The target is a thioredoxin domain-containing protein from the 50 kb inversion clade.

Target sequence: MEEKKELKKSKVIKIDSQKSWEHHISHATNKKYPVVVHFSAFWCVPSIVMNPFFQELASTYEDVLFLTLDVDEVKEIASKMEIKAMPTFLLLSGGTPMDKIVGANPDEIRKRIDHFVNSTHSYKSV

Starting minibinder sequence: MEKLSPREQLIIDLGMKRFLEEAKRNVDNLSDEQVEKFLESAKIVAEDYDPKFYDKVEKIIKQRKN

Here is the predicted structure of the unmutated complex.
């Protein structure tokens, strides 16, 4: 038996600067990975409560880049993406916002991410 | 009042538990602003997921500054 395929380290990447944001978005674009961004704030208890859920998603969708950021640390990113409430989950393809999910509803978030990933995998090998 | 699936409820319960554990470890390091914001947003979790959550956060905060 697999003892553990590997201890899944958190694949959620913390974005703390504009440069890091641009780097990871460019990387995902080059690899054709969909991106999911968790816009959080340290003061927003619903956002913090969602962290294990987001980590589980990152372990589930290994071909998707999961990013998290604190809107008070990177206010310009949040402003440019028009993030107005926390938590918000932003779904990106090729650097372009495709969906924006406001609130802490795991079922809705999982369903919309799954739908998004399946649509993006339409790039598929054909 | 939306009901989470059993799986989502377990994950949310884990998130609440982890938050409370970290708050307990860090309560003496919280600023007044952080305390205010935590209490305000904890009401959202209490309304949506666990009516007793706010009281749990408040109890932890009361240990602060002592």
């Amino acid at each position: 038996m697999e003892e553990k395929k590997e201890l899944k380290k958190s694949k959620v990447i913390k974005i703390d600067s504009q440069k890091s944001w641009e780097h990871h978005i460019s990387h995902a674009t080059n690899k054709k990975y969909p991106v999911v961004v968790h816009f959080s704030a340290f003061w927003c208890v619903p956002s913090i409560v969602m962290n294990p859920f987001f980590q589980e998603l990152a372990s589930t969708y290994e071909d998707v880049l999961f990013l998290t950021l604190d809107v008070d640390e990177v206010k310009e990113i949040a402003s440019k993406m028009e993030i107005k409430a926390m938590p918000t989950f932003l779904l990106l393809s090729g650097g372009t916002p495709m969906d924006k999910i406001v609130g802490a509803n795991p079922d809705e978030i999982r369903k919309r991410i799954d739908h998004f990933v399946n649509s993006t995998h339409s790039y598929k090998s054909v | 009042m939306e009901k989470l699936s059993p799986r989502e409820q377990l994950i949310i319960d884990l998130g609440m538990k982890r938050f409370l554990e970290e708050a307990k470890r860090n309560v003496d390091n919280l600023s007044d602003e952080q305390v205010e914001k935590f209490l305000e947003s904890a009401k959202i979790v209490a309304e949506d997921y666990d009516p007793k959550f706010y009281d749990k956060v408040e109890k932890i905060i009361k240990q602060r500054k002592n």

All structures and binding effects described here are predicted by computation rather than measured in a laboratory.

## Candidate 1: Ser41Val

If Ser41Val is made, the binder is predicted to bind far worse. In helix 2, Ser41 hydrogen-bonds to the backbone of target Trp43 and Val45 and rests against Cys44 and Val45. Valine has no hydroxyl to make those bonds, which may be why no reliable bound arrangement emerges. The starting design remains the template, the design on which the next mutation is made.

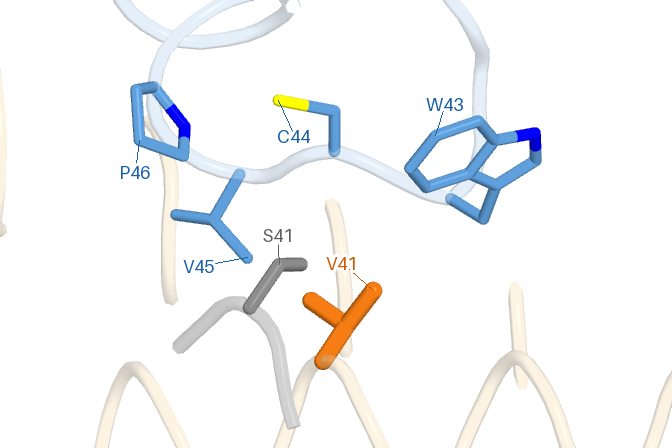
Ser41Val, with the old side chain in gray, the new one in orange, and target Trp43, Cys44, Val45 and Pro46 in blue. In every panel, a dashed line is a polar contact in that particular model; only those that persist from model to model count as bonds in the text.

## Candidate 2: Phe53Met

Variant Phe53Met is modelled as roughly equivalent to the template. The binder's Phe53, in helix 3, touches target Val45, whereas methionine finds no lasting contact. That interaction seems to contribute little, and the template is unchanged.

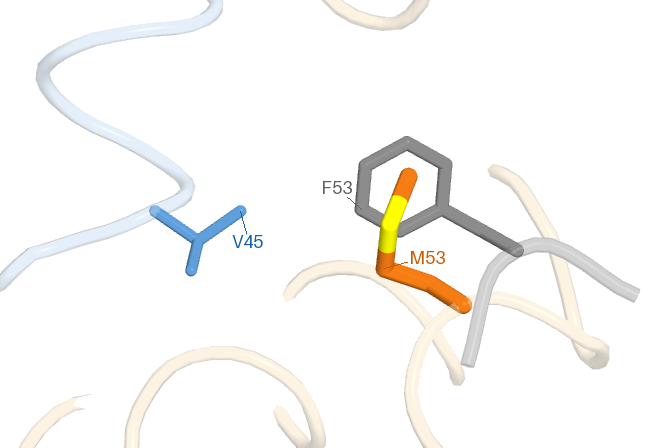
Phe53Met beside target Val45.

## Candidate 3: Ile11Leu

The predicted binding verdict for Ile11Leu is an improvement. In helix 1, Ile11 lies against target Pro52 and Phe53. Leucine keeps both and also reaches target Glu56, while binder Glu8 gains contact with target Phe53. Branching farther from the backbone may let the side chain cover this patch more fully. Leu11 enters the template.

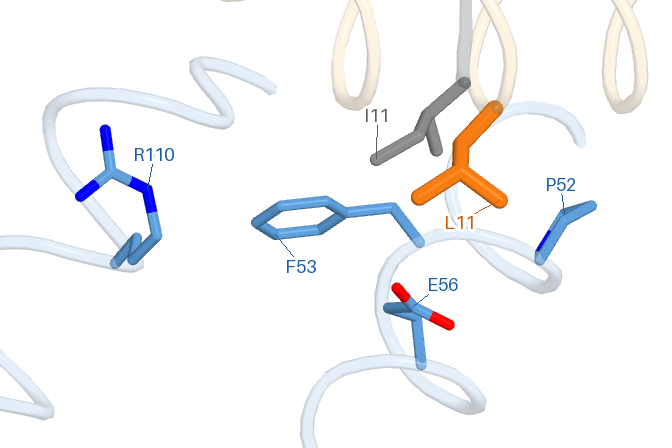
Ile11Leu with target Pro52, Phe53, Glu56 and Arg110.

## Candidate 4: Gly15Tyr

If you make Gly15Tyr, predicted binding drops sharply. Gly15, in helix 1, only grazes target Val49 and Pro52. Tyrosine meets target Ile48, Asn51 and Pro52 and hydrogen-bonds to Asn51, but the binder shifts, gaining contacts at target Phe42 and Trp43 while losing others at Phe53, Asn105 and Pro106. Glycine probably allows a close approach that the ring prevents.

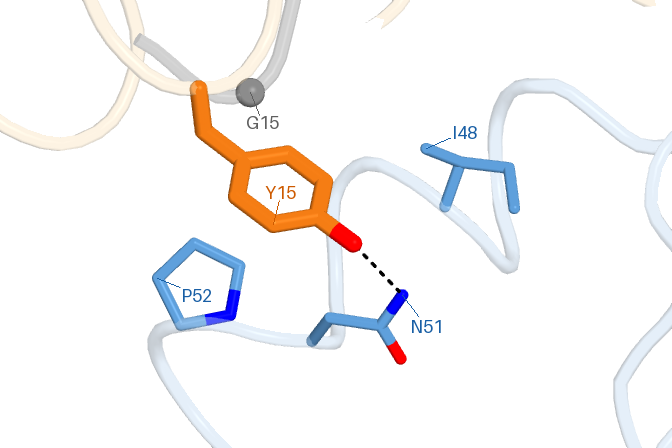
Gly15Tyr with target Ile48, Asn51 and Pro52, the old binder superimposed on the new pose.

## Candidate 5: Met16Thr

As far as predicted binding goes, Met16Thr is detrimental. Both side chains touch target Val49 from helix 1, but with threonine, binder Ile12 loses that same valine and binder Glu8 loses target Phe53. Short, beta-branched threonine suits a helix less well and may unsettle the neighbouring packing.

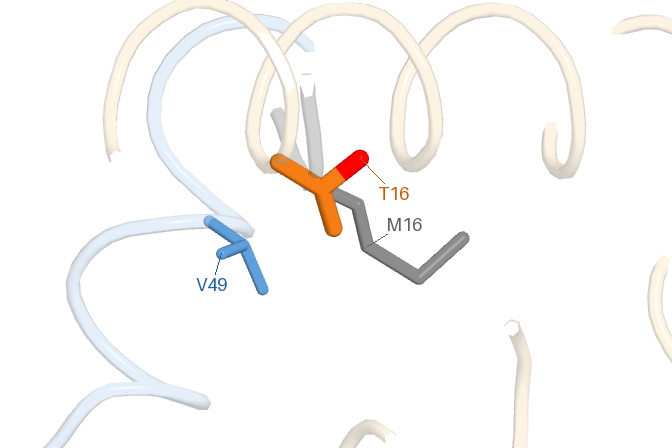
Met16Thr beside target Val49.

## Candidate 6: Phe19Val

If Phe19Val is made, the binder is expected to bind about equally well. Valine preserves this helix 1 position's contacts with target Val45 and Ile48, so a ring appears unnecessary. Nearby, binder Ala42 takes over from Ser41 in packing against target Val45, and binder Phe38 loses target Phe42. The template keeps Phe19.

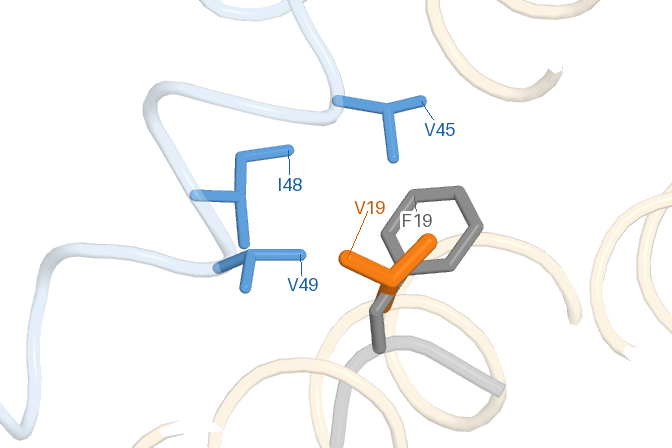
Phe19Val with target Val45, Ile48 and Val49.

## Candidate 7: Phe38Ile

Variant Phe38Ile is modelled as an improved binder. In helix 2, Phe38 leans on target Phe42 and Trp43. Isoleucine keeps Trp43 and exchanges Phe42 for target Val45, suggesting that a compact aliphatic group fits this hydrophobic spot better than a flat ring. Ile38 is carried forward.

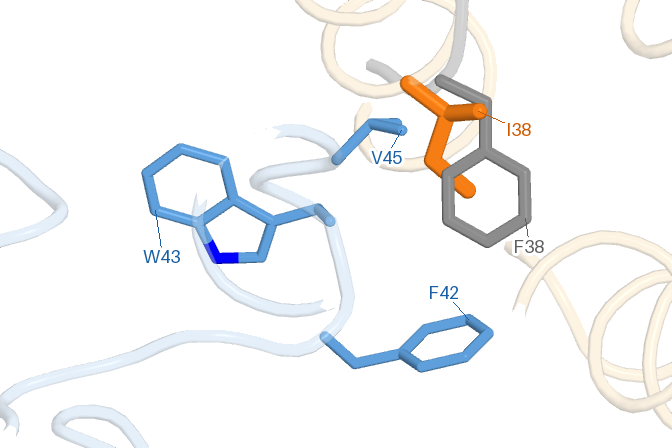
Phe38Ile with target Phe42, Trp43 and Val45.

## Candidate 8: Gly15Phe

The computed verdict for Gly15Phe is much weaker binding. Glycine lets helix 1 skim target Val49 and Pro52, while phenylalanine leaves the binder without a dependable placement. As with tyrosine, there is probably too little room for the ring.

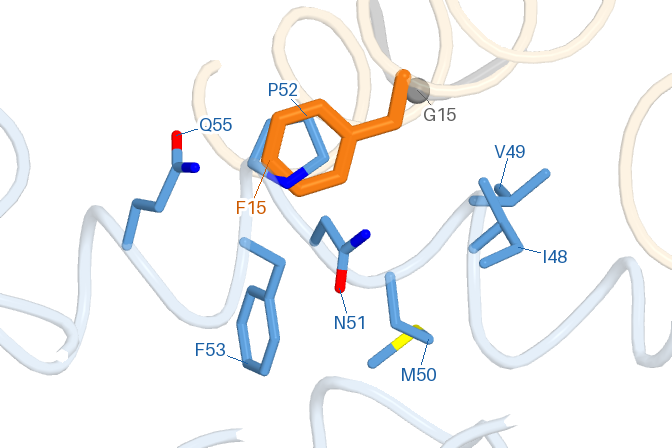
Gly15Phe superimposed on the earlier design's pose, with target Ile48 through Phe53 and Gln55.

## Candidate 9: Ser41Asn

If you make Ser41Asn, predicted binding goes down. Asparagine touches target Val45 and Pro46 but loses serine's hydrogen bonds to the backbone of target Trp43 and Val45. Taken with the valine result, this suggests that the site needs a polar group of just the reach that serine offers.

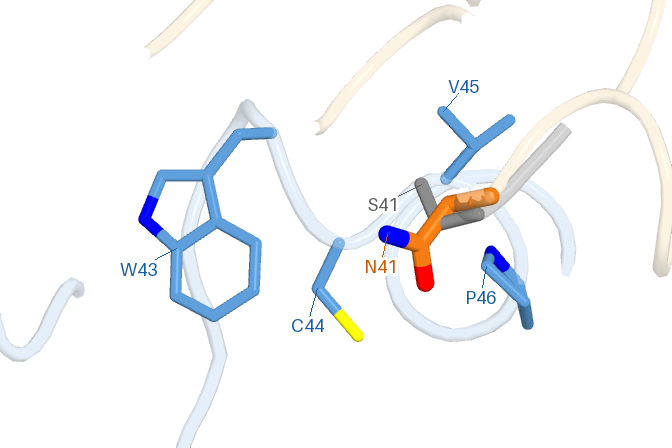
Ser41Asn with target Trp43, Cys44, Val45 and Pro46.

## Candidate 10: Glu2Tyr

For predicted binding, Glu2Tyr is beneficial. Glu2, in the binder's N-terminal loop, has only marginal contact with target Asn105. Tyrosine settles against target Ala104 and Asn105, and binder Tyr49 gains contact with target Val49. An uncharged side chain with more nonpolar surface may lie more easily along this target loop. Tyr2 joins the template.

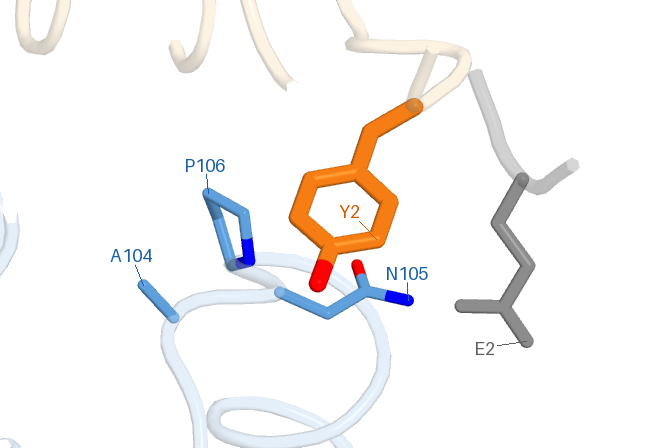
Glu2Tyr with target Ala104, Asn105 and Pro106, the old binder superimposed on the new pose.

## Candidate 11: Gly15Met

If Gly15Met is made, the binder is predicted to bind far worse. Methionine presses on target Ile48, Val49 and Pro52, where glycine makes little contact. However, binder Leu14, Ile38 and Tyr49 lose target Pro52, Val45 and Val49, respectively. Even a flexible side chain seems to wedge the surfaces apart here.

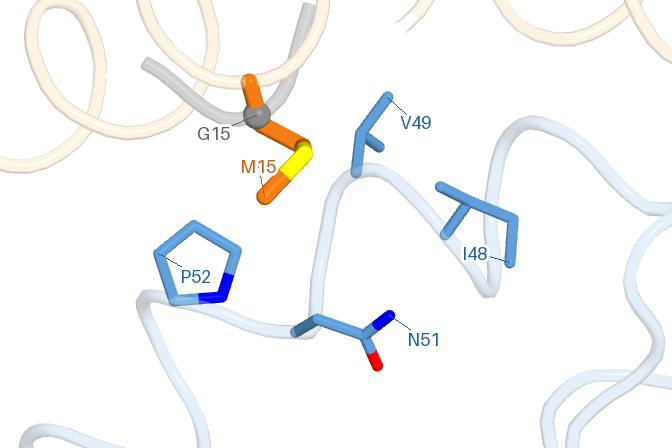
Gly15Met with target Ile48, Val49, Asn51 and Pro52.

## Candidate 12: Ala42Val

Variant Ala42Val is predicted to bind much like the template. In helix 2, Ala42 just brushes target Val45. Valine makes fuller contact, but binder Ile38 and Phe53 lose that same partner, and binder Tyr49 loses target Pro106. The gain and losses may cancel, and Ala42 stays.

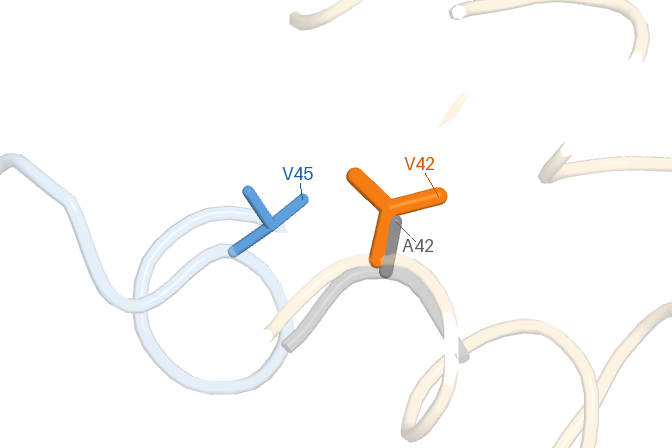
Ala42Val beside target Val45.

## Candidate 13: Tyr49Phe

The computed verdict for Tyr49Phe is that binding holds about steady. In helix 2, Tyr49 contacts target Val49 and Pro106 and hydrogen-bonds to the backbone of Ala104. Phenylalanine lacks the hydroxyl but sits against target Ala104 and Pro106, so the bond appears dispensable. The template retains tyrosine.

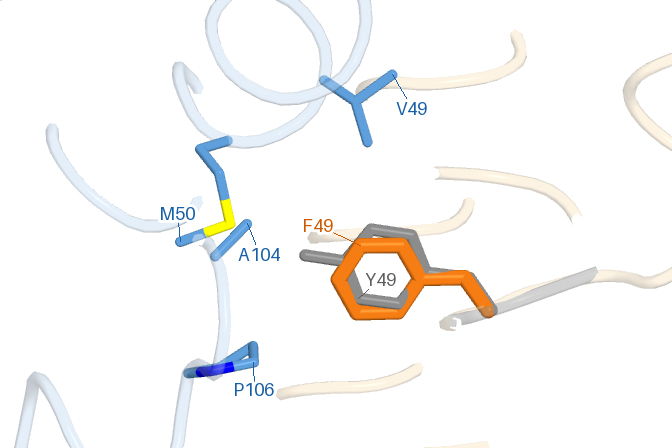
Tyr49Phe with target Val49, Met50, Ala104 and Pro106.

## Candidate 14: Tyr49Trp

If you make Tyr49Trp, expected binding falls. Tryptophan touches target Ala104 and Pro106, giving up tyrosine's hydrogen bond and its contact with target Val49. Phenylalanine does the same without penalty, so the contacts alone do not explain the result. The larger ring system may fit less comfortably.

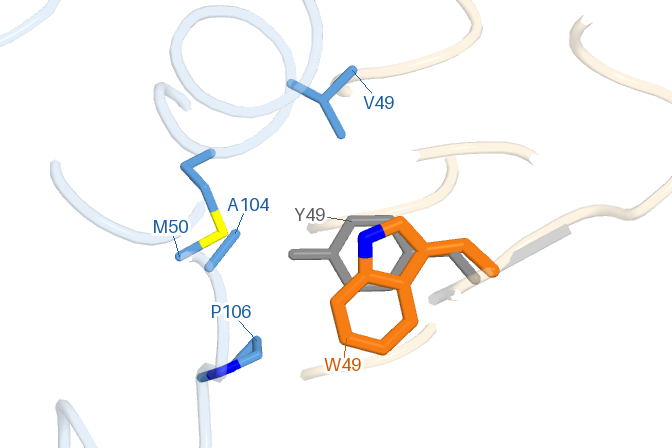
Tyr49Trp with target Val49, Met50, Ala104 and Pro106.

## Candidate 15: Ile12Asn

As far as modelled binding goes, Ile12Asn is harmful. From helix 1, Ile12 spans target Val49 and Pro106, while asparagine keeps only Val49. Binder Ile38 also loses target Val45, and binder Tyr49 loses target Pro106. A polar amide is probably a poor match for these nonpolar surroundings.

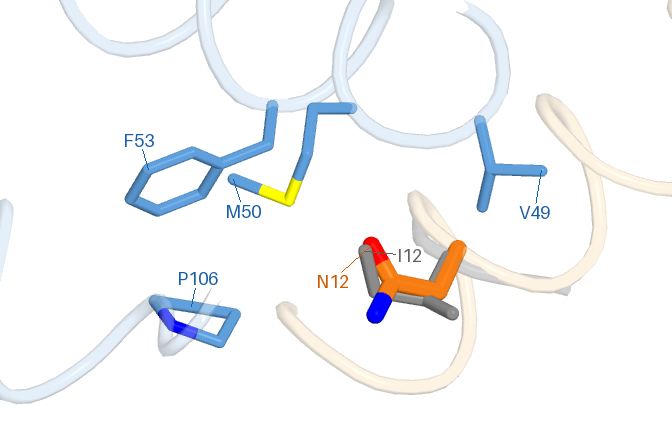
Ile12Asn with target Val49, Met50, Phe53 and Pro106.

## Candidate 16: Leu30Ile

If Leu30Ile is made, the binder is predicted to bind about as well as before. Leu30, in the loop between helices 1 and 2, touches target Phe42, and isoleucine has no persistent target partner. The contact seems to matter little, and the template is unchanged.

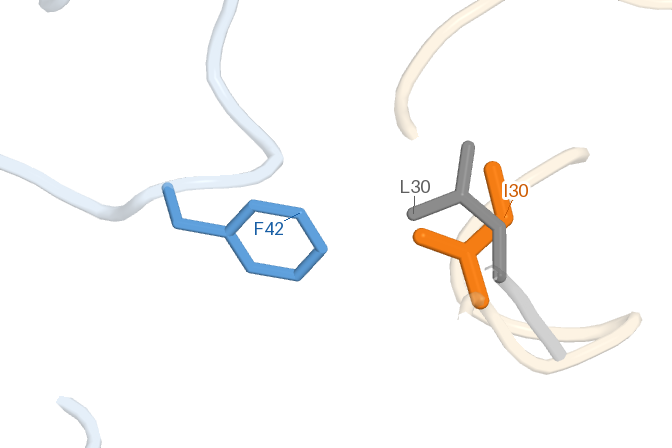
Leu30Ile beside target Phe42.

## Candidate 17: Ala42Glu

Variant Ala42Glu is modelled as a severely compromised binder. Alanine sits just within reach of target Val45, and with glutamate no convincing complex is found. Since valine is tolerated, the likely problem is placing a longer, charged side chain against a hydrophobic surface.

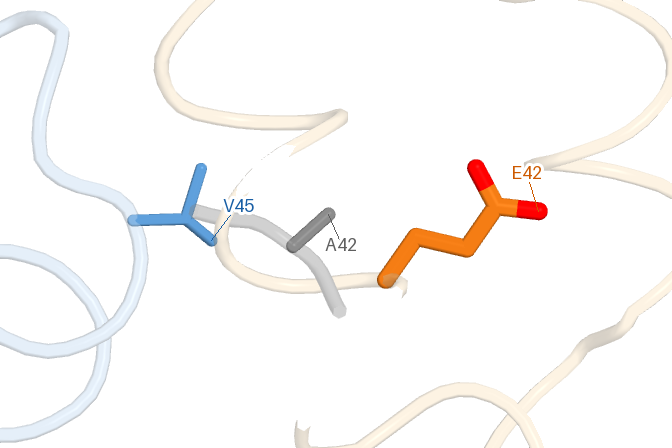
Ala42Glu superimposed on the earlier design's pose, beside target Val45.

## Candidate 18: Leu11Asn

The predicted verdict for Leu11Asn is little change in binding. Asparagine keeps target Pro52 and Phe53 and replaces leucine's packing against Glu56 with a hydrogen bond, while binder Tyr49 loses target Pro106. The new bond may offset the smaller nonpolar surface. Leu11 stays in the template.

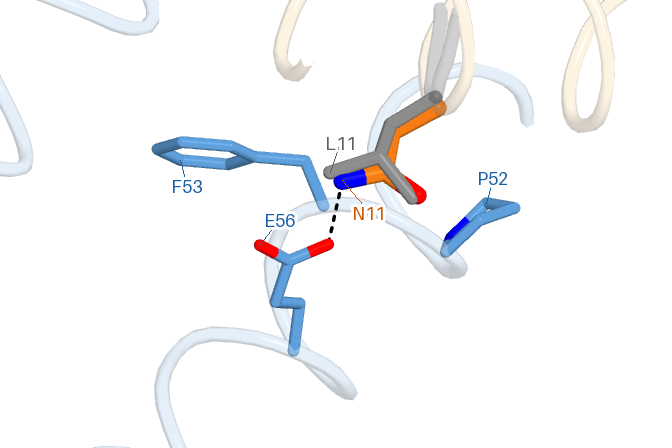
Leu11Asn with target Pro52, Phe53 and Glu56.

## Candidate 19: Tyr2Leu

If you make Tyr2Leu, predicted binding stays about level. Leucine holds on to target Asn105 but not Ala104, and binder Tyr49 loses target Pro106. Tyrosine's advantage over glutamate may therefore come from packing at Asn105 or from removing the charge, with no need for a ring. Tyr2 is kept.

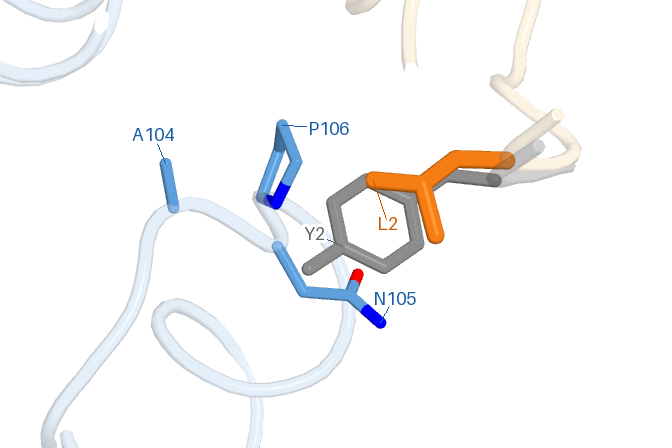
Tyr2Leu with target Ala104, Asn105 and Pro106.

## The final design and what the target favors

The best design overall is Glu2Tyr/Ile11Leu/Phe38Ile, which is predicted to bind far better than the starting design.

Final sequence: MYKLSPREQLLIDLGMKRFLEEAKRNVDNLSDEQVEKILESAKIVAEDYDPKFYDKVEKIIKQRKN

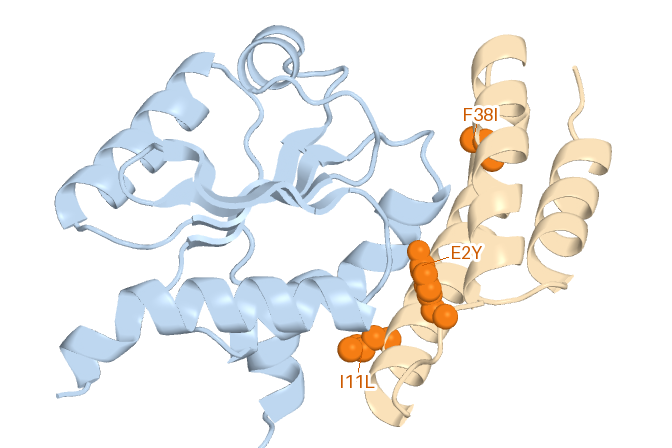
The whole final complex, with the target in pale blue, the binder in pale orange and the Glu2Tyr/Ile11Leu/Phe38Ile side chains as orange spheres.

The predictions favor a largely hydrophobic face, built from binder helices 1 and 2, that covers the target from Trp43 to Phe53 and extends to Pro106. Binder Arg7 and Glu8 add salt bridges to target Glu56 and Arg110, though no candidate tests them. Two small binder residues appear especially important: Ser41, which hydrogen-bonds to the target backbone, and Gly15, which seems to let helix 1 lie close.

Around these, the predictions favor isoleucine at binder positions 12 and 38, methionine at 16, and tyrosine or phenylalanine at 49. Position 11 does best with leucine or asparagine, both of which reach target Glu56, and position 2 with tyrosine or leucine against target Asn105. Binder positions 19, 30 and 53 accept the hydrophobic replacements tried, and 42 accepts alanine or valine.

The predictions argue most strongly against bulk at binder position 15, valine at 41 and glutamate at 42. They also disfavor asparagine at 12 or 41, threonine at 16 and tryptophan at 49.